Designing a minibinder against serine acetyltransferase

A loop phenylalanine stood out in the site on bacterial serine acetyltransferase, its ring surrounded by side chains from the strands and helix of a 70-residue minibinder. Every structure and binding outcome described here was computed rather than measured.

Target sequence: MQLYLTRLISFCYRIYFRLFGITIPSSVTIGKNVFISKGFSAKKGTITVGAGSELLKGSVLKAYGGEINIGKKTYIGEYAVIYGHGNVWIGDNVLIAMQTTIVSSNHDIPSKHTLIRSQGDILLPVHIGNDVWIGAGAKILGNVNIGDGCVVGAGAVVTKDLPPYAIAVGVPAKIIGYRND

Starting binder: MFEFNGYKIKVIYDRKDDDAILYVIIYDKDGDALVIMSFEVEATDDDDDLEEIRRFGILQGIELIEEAEQ

Modelled complex:
């Protein structure tokens, strides 16, 4: 039976990655063409994915020296991208739909006499609570706290905090209501 | 495990029925895992095909290490 061999292989991965800053339990599903990196630089990040979560085809997790922490039973949709420069925390039971982008850094906008590319990164943490639904193609910008139970519309650009249970849509995202009791 | 520029590249072929995934893991000289990649690959029992799949995985690791050192 493949089950015992699969569990043994996944168990070895879990122990190994936990010791070296990437922790992905055997119950996590990793799809095809997934890319997970804590970085090659001297300042390496950490990546943790909670039990029962799914990393779908083409998804990208890059710590860039920061921390990416994904809770339990959380779904990372196809071709979603998470950059961890300023740290990204995603809770339990979160639905990140396909092609969502989460970034935790920015650049300064310099005067016209200085190259934009010469600017360093500004580290801007992102926190997404539990039981959140991020619609397909949404953009979550740095320094944003999305409270528990939020719903973010497809294609929305979230630039400001959302209080718990808010329903937000648009570019920039605006709260249009709250989930009912 | 394949060694390149002080890094180590491990490939793992995982097949279930007609589907197969190749995992490519890059470690630094201290044994710290830096990267995990997964690729869709051909489901096969042919030893020559499996060797080509392994070579593909090693090449992906080498290319990434070279890019990172640029």
């Amino acid at each position: 039976m493949q089950l015992y061999l699969t569990r043994l292989i996944s168990f070895c991965y879990r122990i190994y990655f936990r010791l070296f800053g990437i922790t992905i339990p055997s119950s996590v599903t990793i799809g095809k063409n997934v890319f997970i990196s804590k970085g090659f630089s001297a300042k390496k990040g950490t990546i943790t994915v909670g039990a029962g979560s799914e990393l779908l085809k083409g998804s990208v997790l890059k710590a860039y020296g920061g921390e990416i922490n994904i809770g339990k039973k959380t779904y990372i949709g196809e071709y979603a991208v998470i950059y961890g420069h300023g740290n990204v925390w995603i809770g339990d039971n979160v639905l990140i739909a396909m092609q969502t982008t989460i970034v935790s850094s920015n650049h300064d906008i310099p005067s016209k006499h200085t190259l934009i590319r010469s600017q360093g990164d500004i580290l801007l943490p992102v926190h997404i609570g539990n039981d959140v639904w991020i619609g397909a193609g949404a953009k979550i910008l740095g320094n944003v706290n999305i409270g528990d139970g939020c719903v973010v519309g497809a294609g929305a650009v979230v630039t400001k905090d959302l209080p718990p249970y808010a329903i937000a849509v648009g570019v920039p995202a605006k709260i249009i209501g709250y989930r009912n009791d | 495990m394949f060694e390149f520029n002080g890094y180590k590249i491990k490939v793992i072929y995982d097949r279930k029925d007609d589907d197969a995934i190749l995992y490519v893991i890059i470690y630094d000289k201290d044994g710290d895992a830096l990267v995990i990649m997964s690729f869709e690959v051909e489901a096969t029992d042919d030893d020559d095909d499996l060797e080509e799949i392994r070579r593909f995985g090693i090449l992906q690791g080498i290319e990434l290490i070279e890019e990172a050192e640029q």

That phenylalanine was the target's F40. Beside it, binder strand 4 formed backbone hydrogen bonds along the target's N33 to K38 stretch, while acidic side chains met target lysines. Below, residues belong to the binder unless assigned to the target. Each mutant was made from the current lead, initially the starting binder, and compared with it.

1. The first mutant changed Y to N at position 7, V to A at position 35 and M to Q at position 37. The original strand residues together covered target F35 and F40. The predicted consequence was weakened binding. A35 and Q37 still touched the target, but N7 and L64 lost target F40. Thinner nonpolar cover over the rings probably hurt, though no single substitution could be blamed.

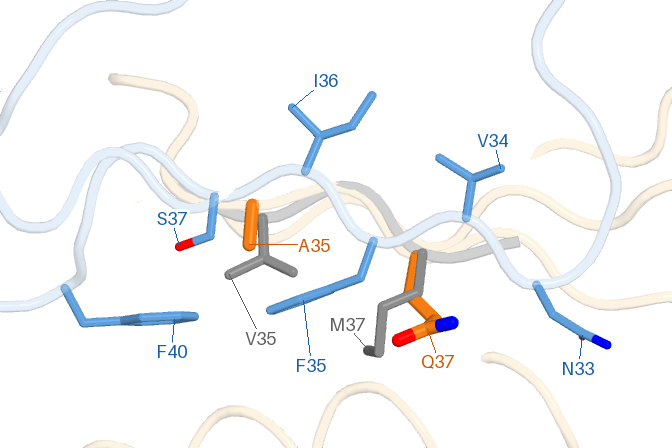
V to A at position 35 and M to Q at position 37 near target F35, S37 and F40, with old side chains gray, new ones orange and target residues blue. In every panel, a dashed line is a polar contact in that particular model; a bond that most other predictions lack is treated as absent in the text.

2. Next came I to R at position 25, Y to L at position 27 and A to M at position 33. I25 and A33 had rested against target F17, and Y27 against target Y16. With these substitutions, affinity was expected to stay about level, and the current lead was kept. R25 and L27 made no lasting contact, while M33 reached target I22, perhaps offsetting the losses.

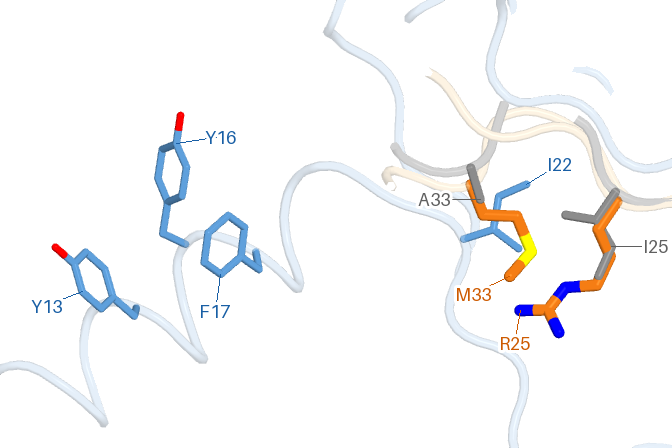
A to M at position 33 and I to R at position 25, with target Y16, F17 and I22.

3. This mutant combined D to E at position 32, A to V at position 33 and L to N at position 64. In a loop, D32 had met target F20, K38 and K44, and A33 target F17; helical L64 had covered target F35 and F40. The combination appeared to impair predicted binding severely. No reliable complex emerged, although placing polar asparagine against aromatic rings was one plausible cost.

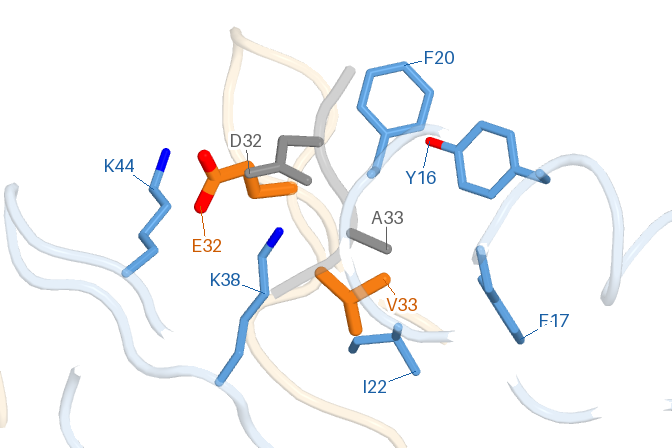
A to V at position 33 and D to E at position 32, laid onto the earlier pose beside target F17, F20, K38 and K44.

4. E to W at position 40 replaced a strand 4 residue that formed a salt bridge with target K32 and a backbone hydrogen bond to target N33. Swapped into the current lead, it sharply impaired modelled binding. The binder could not be placed with confidence, suggesting that a bulky neutral ring was a poor substitute for an acid beside lysine.

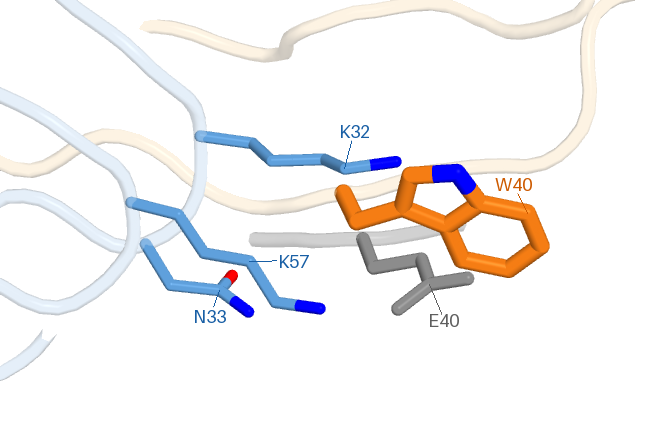
E to W at position 40, with target K32, N33 and K57.

5. K to E at position 10 reversed the charge of a strand 2 residue with no stable target contact. When it went into the binder, predicted affinity rose, and this mutant became the current lead. The binder shifted, and E10 formed a salt bridge with target R14. Replacing possible repulsion with attraction probably outweighed the packing lost at I12 and I36.

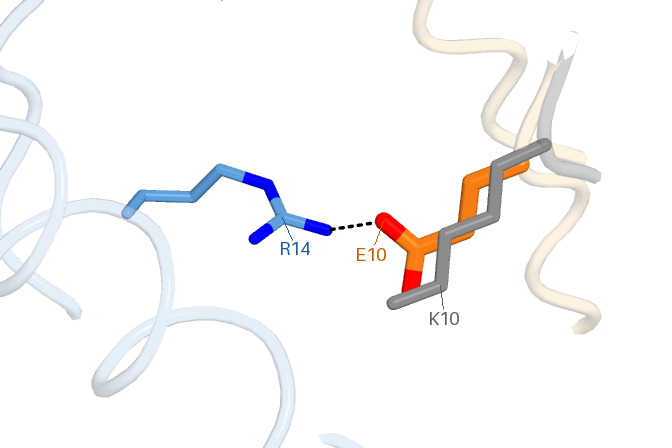
K to E at position 10, with target R14.

6. The next substitutions were R to Y at position 15, L to R at position 34 and I to T at position 36. R15 had no regular partner; on strand 4, L34 had lain against target F40 and K44, and I36 against target I36. The computed consequence was weaker binding. R34 added hydrogen bonds to the target backbone but brought positive charge near target K44, while T36 kept only its backbone pairing. Either repulsion or lost packing might have been responsible.

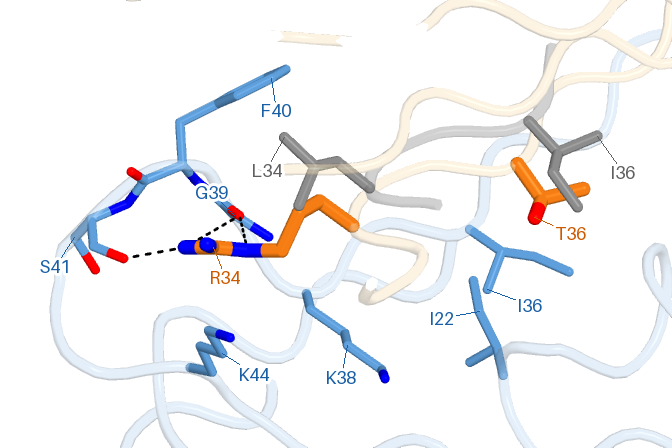
L to R at position 34 and I to T at position 36, with target I36, K38, F40 and K44.

7. This mutant carried D to E at position 32, E to D at position 40 and E to L at position 69. D32 had engaged target F20 and K44, E40 target K32 and N33, and helical E69 nothing consistently. With these changes, affinity was predicted to increase, and all three entered the current lead. The longer E32 bridged target K38 and K44, D40 kept its predecessor's contacts, and L69 stayed free. The binder shifted, gaining packing on target Y13, Y16 and F17 but losing the E10 salt bridge. Better reach at position 32 may have helped, though it was never tested alone.

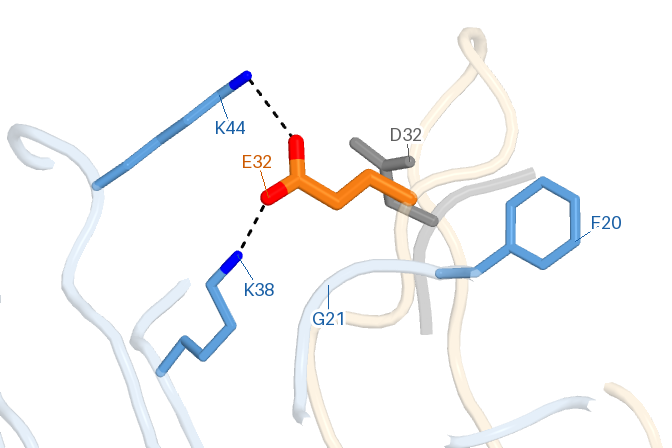
D to E at position 32, with target F20, G21, K38 and K44.

8. D to Y at position 40 exchanged the acid paired with target K32 for an aromatic residue. It appeared to impair computed binding greatly, leaving no trustworthy pose. Both acids had been accommodated here and neither large ring was, so charge, modest size or both probably mattered.

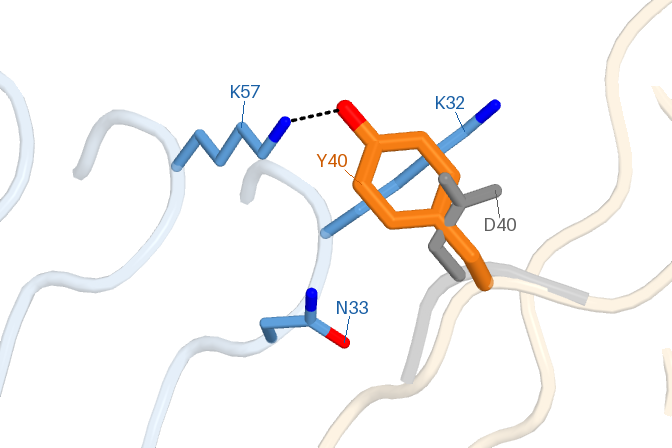
D to Y at position 40, with target K32, N33 and K57.

9. V to A at position 35, now alone, shortened a strand 4 side chain nestled against target F35, S37 and F40. Introduced into the current lead, it reduced predicted binding. Alanine no longer reached target F35, and the binder moved. Valine's branches probably filled space beside that ring that a lone methyl group could not.

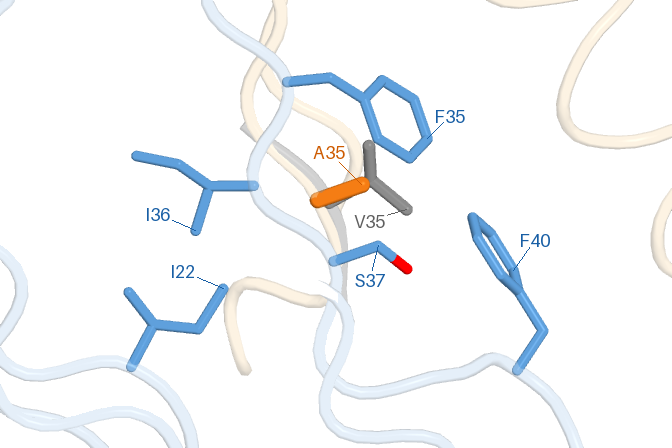
V to A at position 35, with target F35, S37 and F40.

10. R to E at position 15 altered a strand 2 residue that only grazed target T6. When it was put into the binder, modelled affinity roughly held, and the substitution was not kept. E15 found no steady partner, suggesting that charge mattered little at this fringe position.

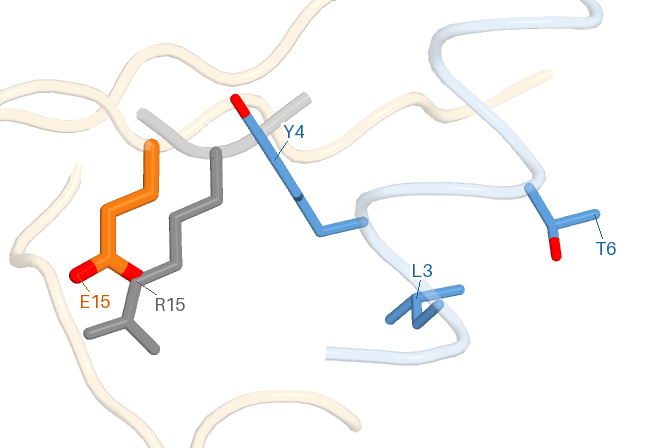
R to E at position 15, with target L3, Y4 and T6.

11. Y to W at position 23 enlarged a strand 3 ring that leaned on target I30. The predicted consequence was greatly strengthened binding, making this the current lead. W23 kept that contact and added target Y13, I15 and F17. Nearby, I12 moved onto target F17, D14 met target Y13, and K16 hydrogen-bonded to the backbone of target C12. The broader indole probably filled a hydrophobic hollow and steadied the target loop beside strand 2.

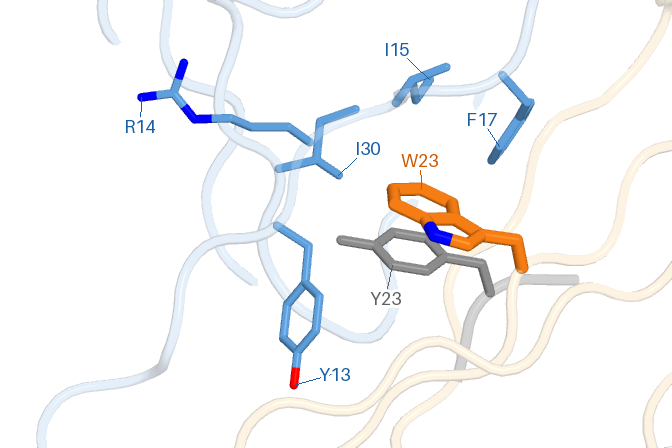
Y to W at position 23, with target Y13, I15, F17 and I30.

12. L to A at position 34 trimmed a residue that touched target F40 and paired its backbone with target K38. This appeared to weaken modelled binding drastically. Alanine retained both interactions, so the local contacts did not explain the result. Farther away, I12 and K16 lost their hold on the target, hinting that leucine's bulk helped seat the sheet.

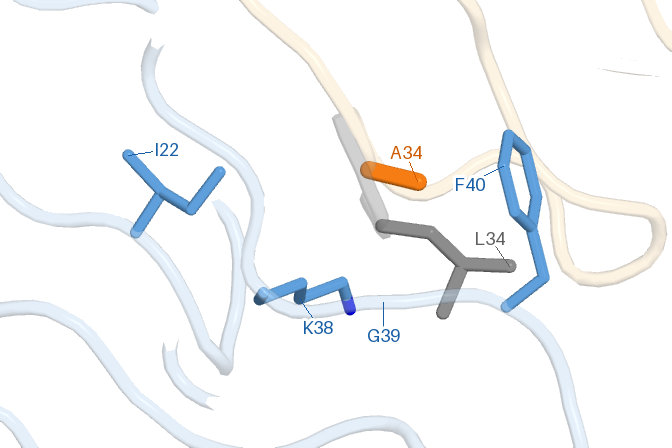
L to A at position 34, with target I22, K38 and F40.

13. I to V at position 12 removed one carbon from a strand 2 side chain touching target F17. Swapped into the current lead, it severely impaired predicted binding. Valine made no lasting contact, the pose changed, and D14 and K16 parted from target Y13. Isoleucine's extra reach apparently supported its neighbors' interactions too.

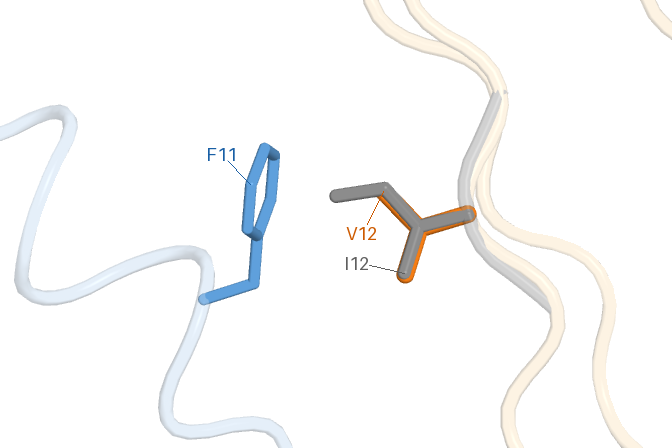
I to V at position 12, with the old binder laid onto the new pose and target F11 drawn.

14. I to S at position 65 put a small polar group where the helix had rested on target F40. When it entered the binder, computed affinity fell steeply. Serine lost the ring and the binder shifted, also separating I12 from target F17. The helix probably needed nonpolar bulk here to brace the interface.

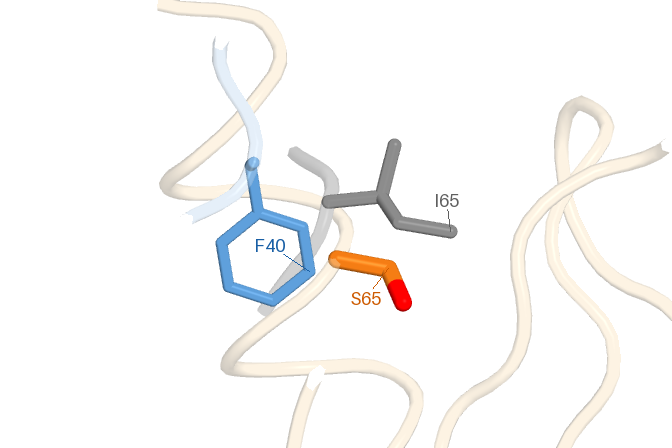
I to S at position 65, with target F40.

15. K to E at position 16 changed the strand 2 lysine that lay against target Y13 and bonded to the backbone of target C12. The modelled consequence was much weaker binding. E16 kept neither contact, and D19 lost contacts with the same target loop as the binder moved. Lysine can donate a hydrogen bond to a backbone carbonyl whereas charged glutamate cannot, which likely contributed.

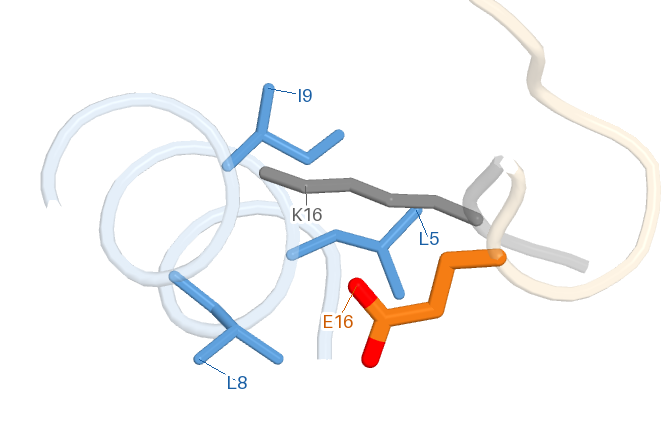
K to E at position 16, with the old binder laid onto the new pose near target L5, L8 and I9.

16. W to F at position 23 shrank the ring spanning target Y13, I15, F17 and I30. With this substitution, affinity was expected to decrease. In a shifted pose, phenylalanine reached only target I30, as tyrosine had. Aromatic character alone therefore seemed insufficient without tryptophan's breadth.

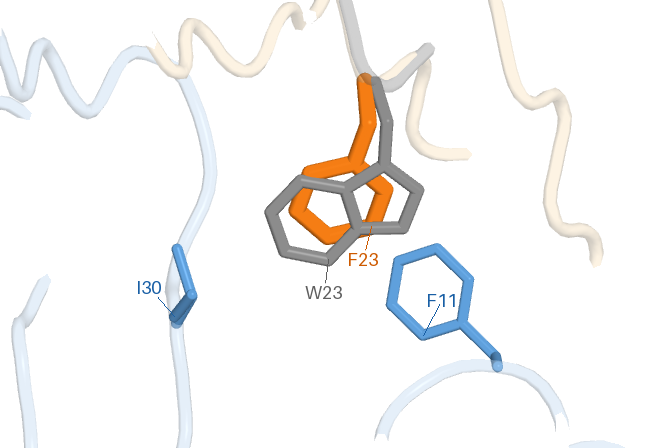
W to F at position 23, with the old binder laid onto the new pose near target F11 and I30.

17. Strand 3 received D to W at position 19, A to Y at position 20 and I to Y at position 25. D19 had engaged target F11, Y13 and K32, the A20 backbone had bonded to target Y13, and I25 had touched target F17. Together the substitutions appeared to damage predicted binding badly. No dependable arrangement was found, so crowding and the loss of D19's salt bridge remained only possible explanations.

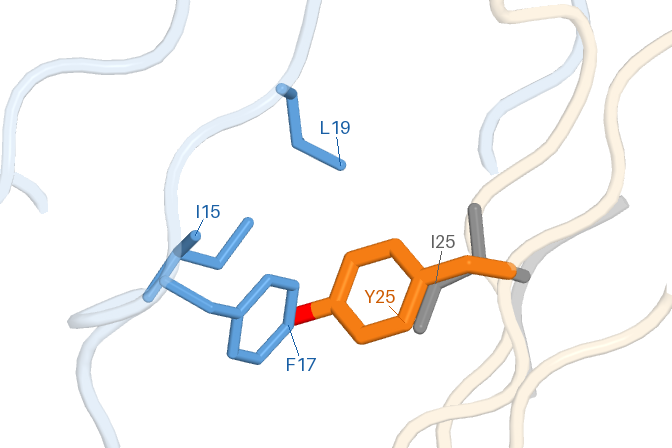
I to Y at position 25, laid onto the earlier pose beside target I15, F17 and L19.

18. D to L at position 30 replaced a loop residue with no persistent target contact. Placed in the current lead, it lowered predicted affinity. Leucine found no partner either, so contacts offered no explanation; aspartate may simply have suited an exposed turn better.

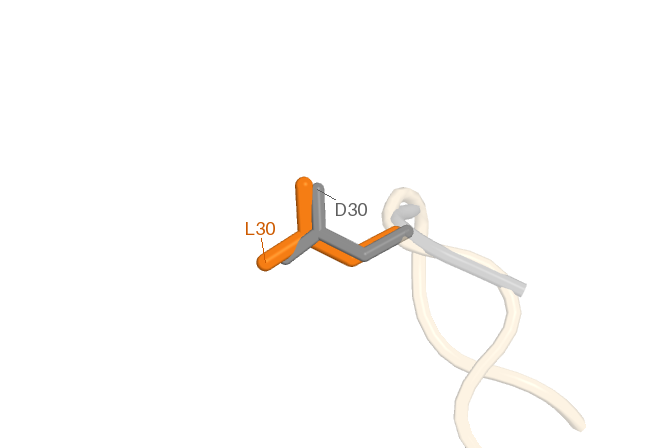
D to L at position 30, with the old binder laid onto the new pose and no target residue close enough to draw.

The best design overall was mutant 11, predicted to bind far better than the start, with a confidently modelled interface. It carried K to E at position 10, Y to W at position 23, D to E at position 32, E to D at position 40 and E to L at position 69.

Final binder: MFEFNGYKIEVIYDRKDDDAILWVIIYDKDGEALVIMSFDVEATDDDDDLEEIRRFGILQGIELIEEALQ

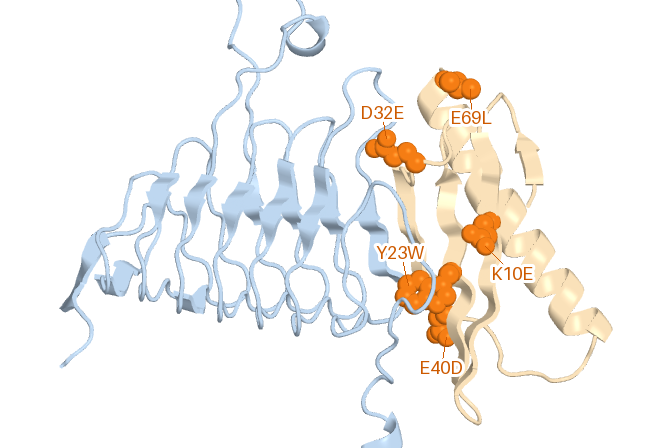
The final complex, with the target pale blue, the binder pale orange and side chains that differ from the start as orange spheres.

The predictions favored a binder that paired strand 4 with the target's backbone and covered the hydrophobic patches alongside it. Around target F35 and F40, they preferred substantial nonpolar side chains: L34, V35 and I65, probably helped by Y7 and L64. Around target Y13, I15 and F17, they preferred tryptophan at position 23, supported by isoleucine at 12 and a hydrogen-bonding lysine at 16.

They also favored acids facing the target's basic residues: position 40 and probably 19 near target K32, and position 32 near target K38 and K44. Glutamate at 10 helped when introduced, although its salt bridge did not persist. The changes to avoid, on these predictions, were large rings at position 40, charge reversal at 16, leucine at 30, and smaller side chains at 12, 23, 34, 35 or 65.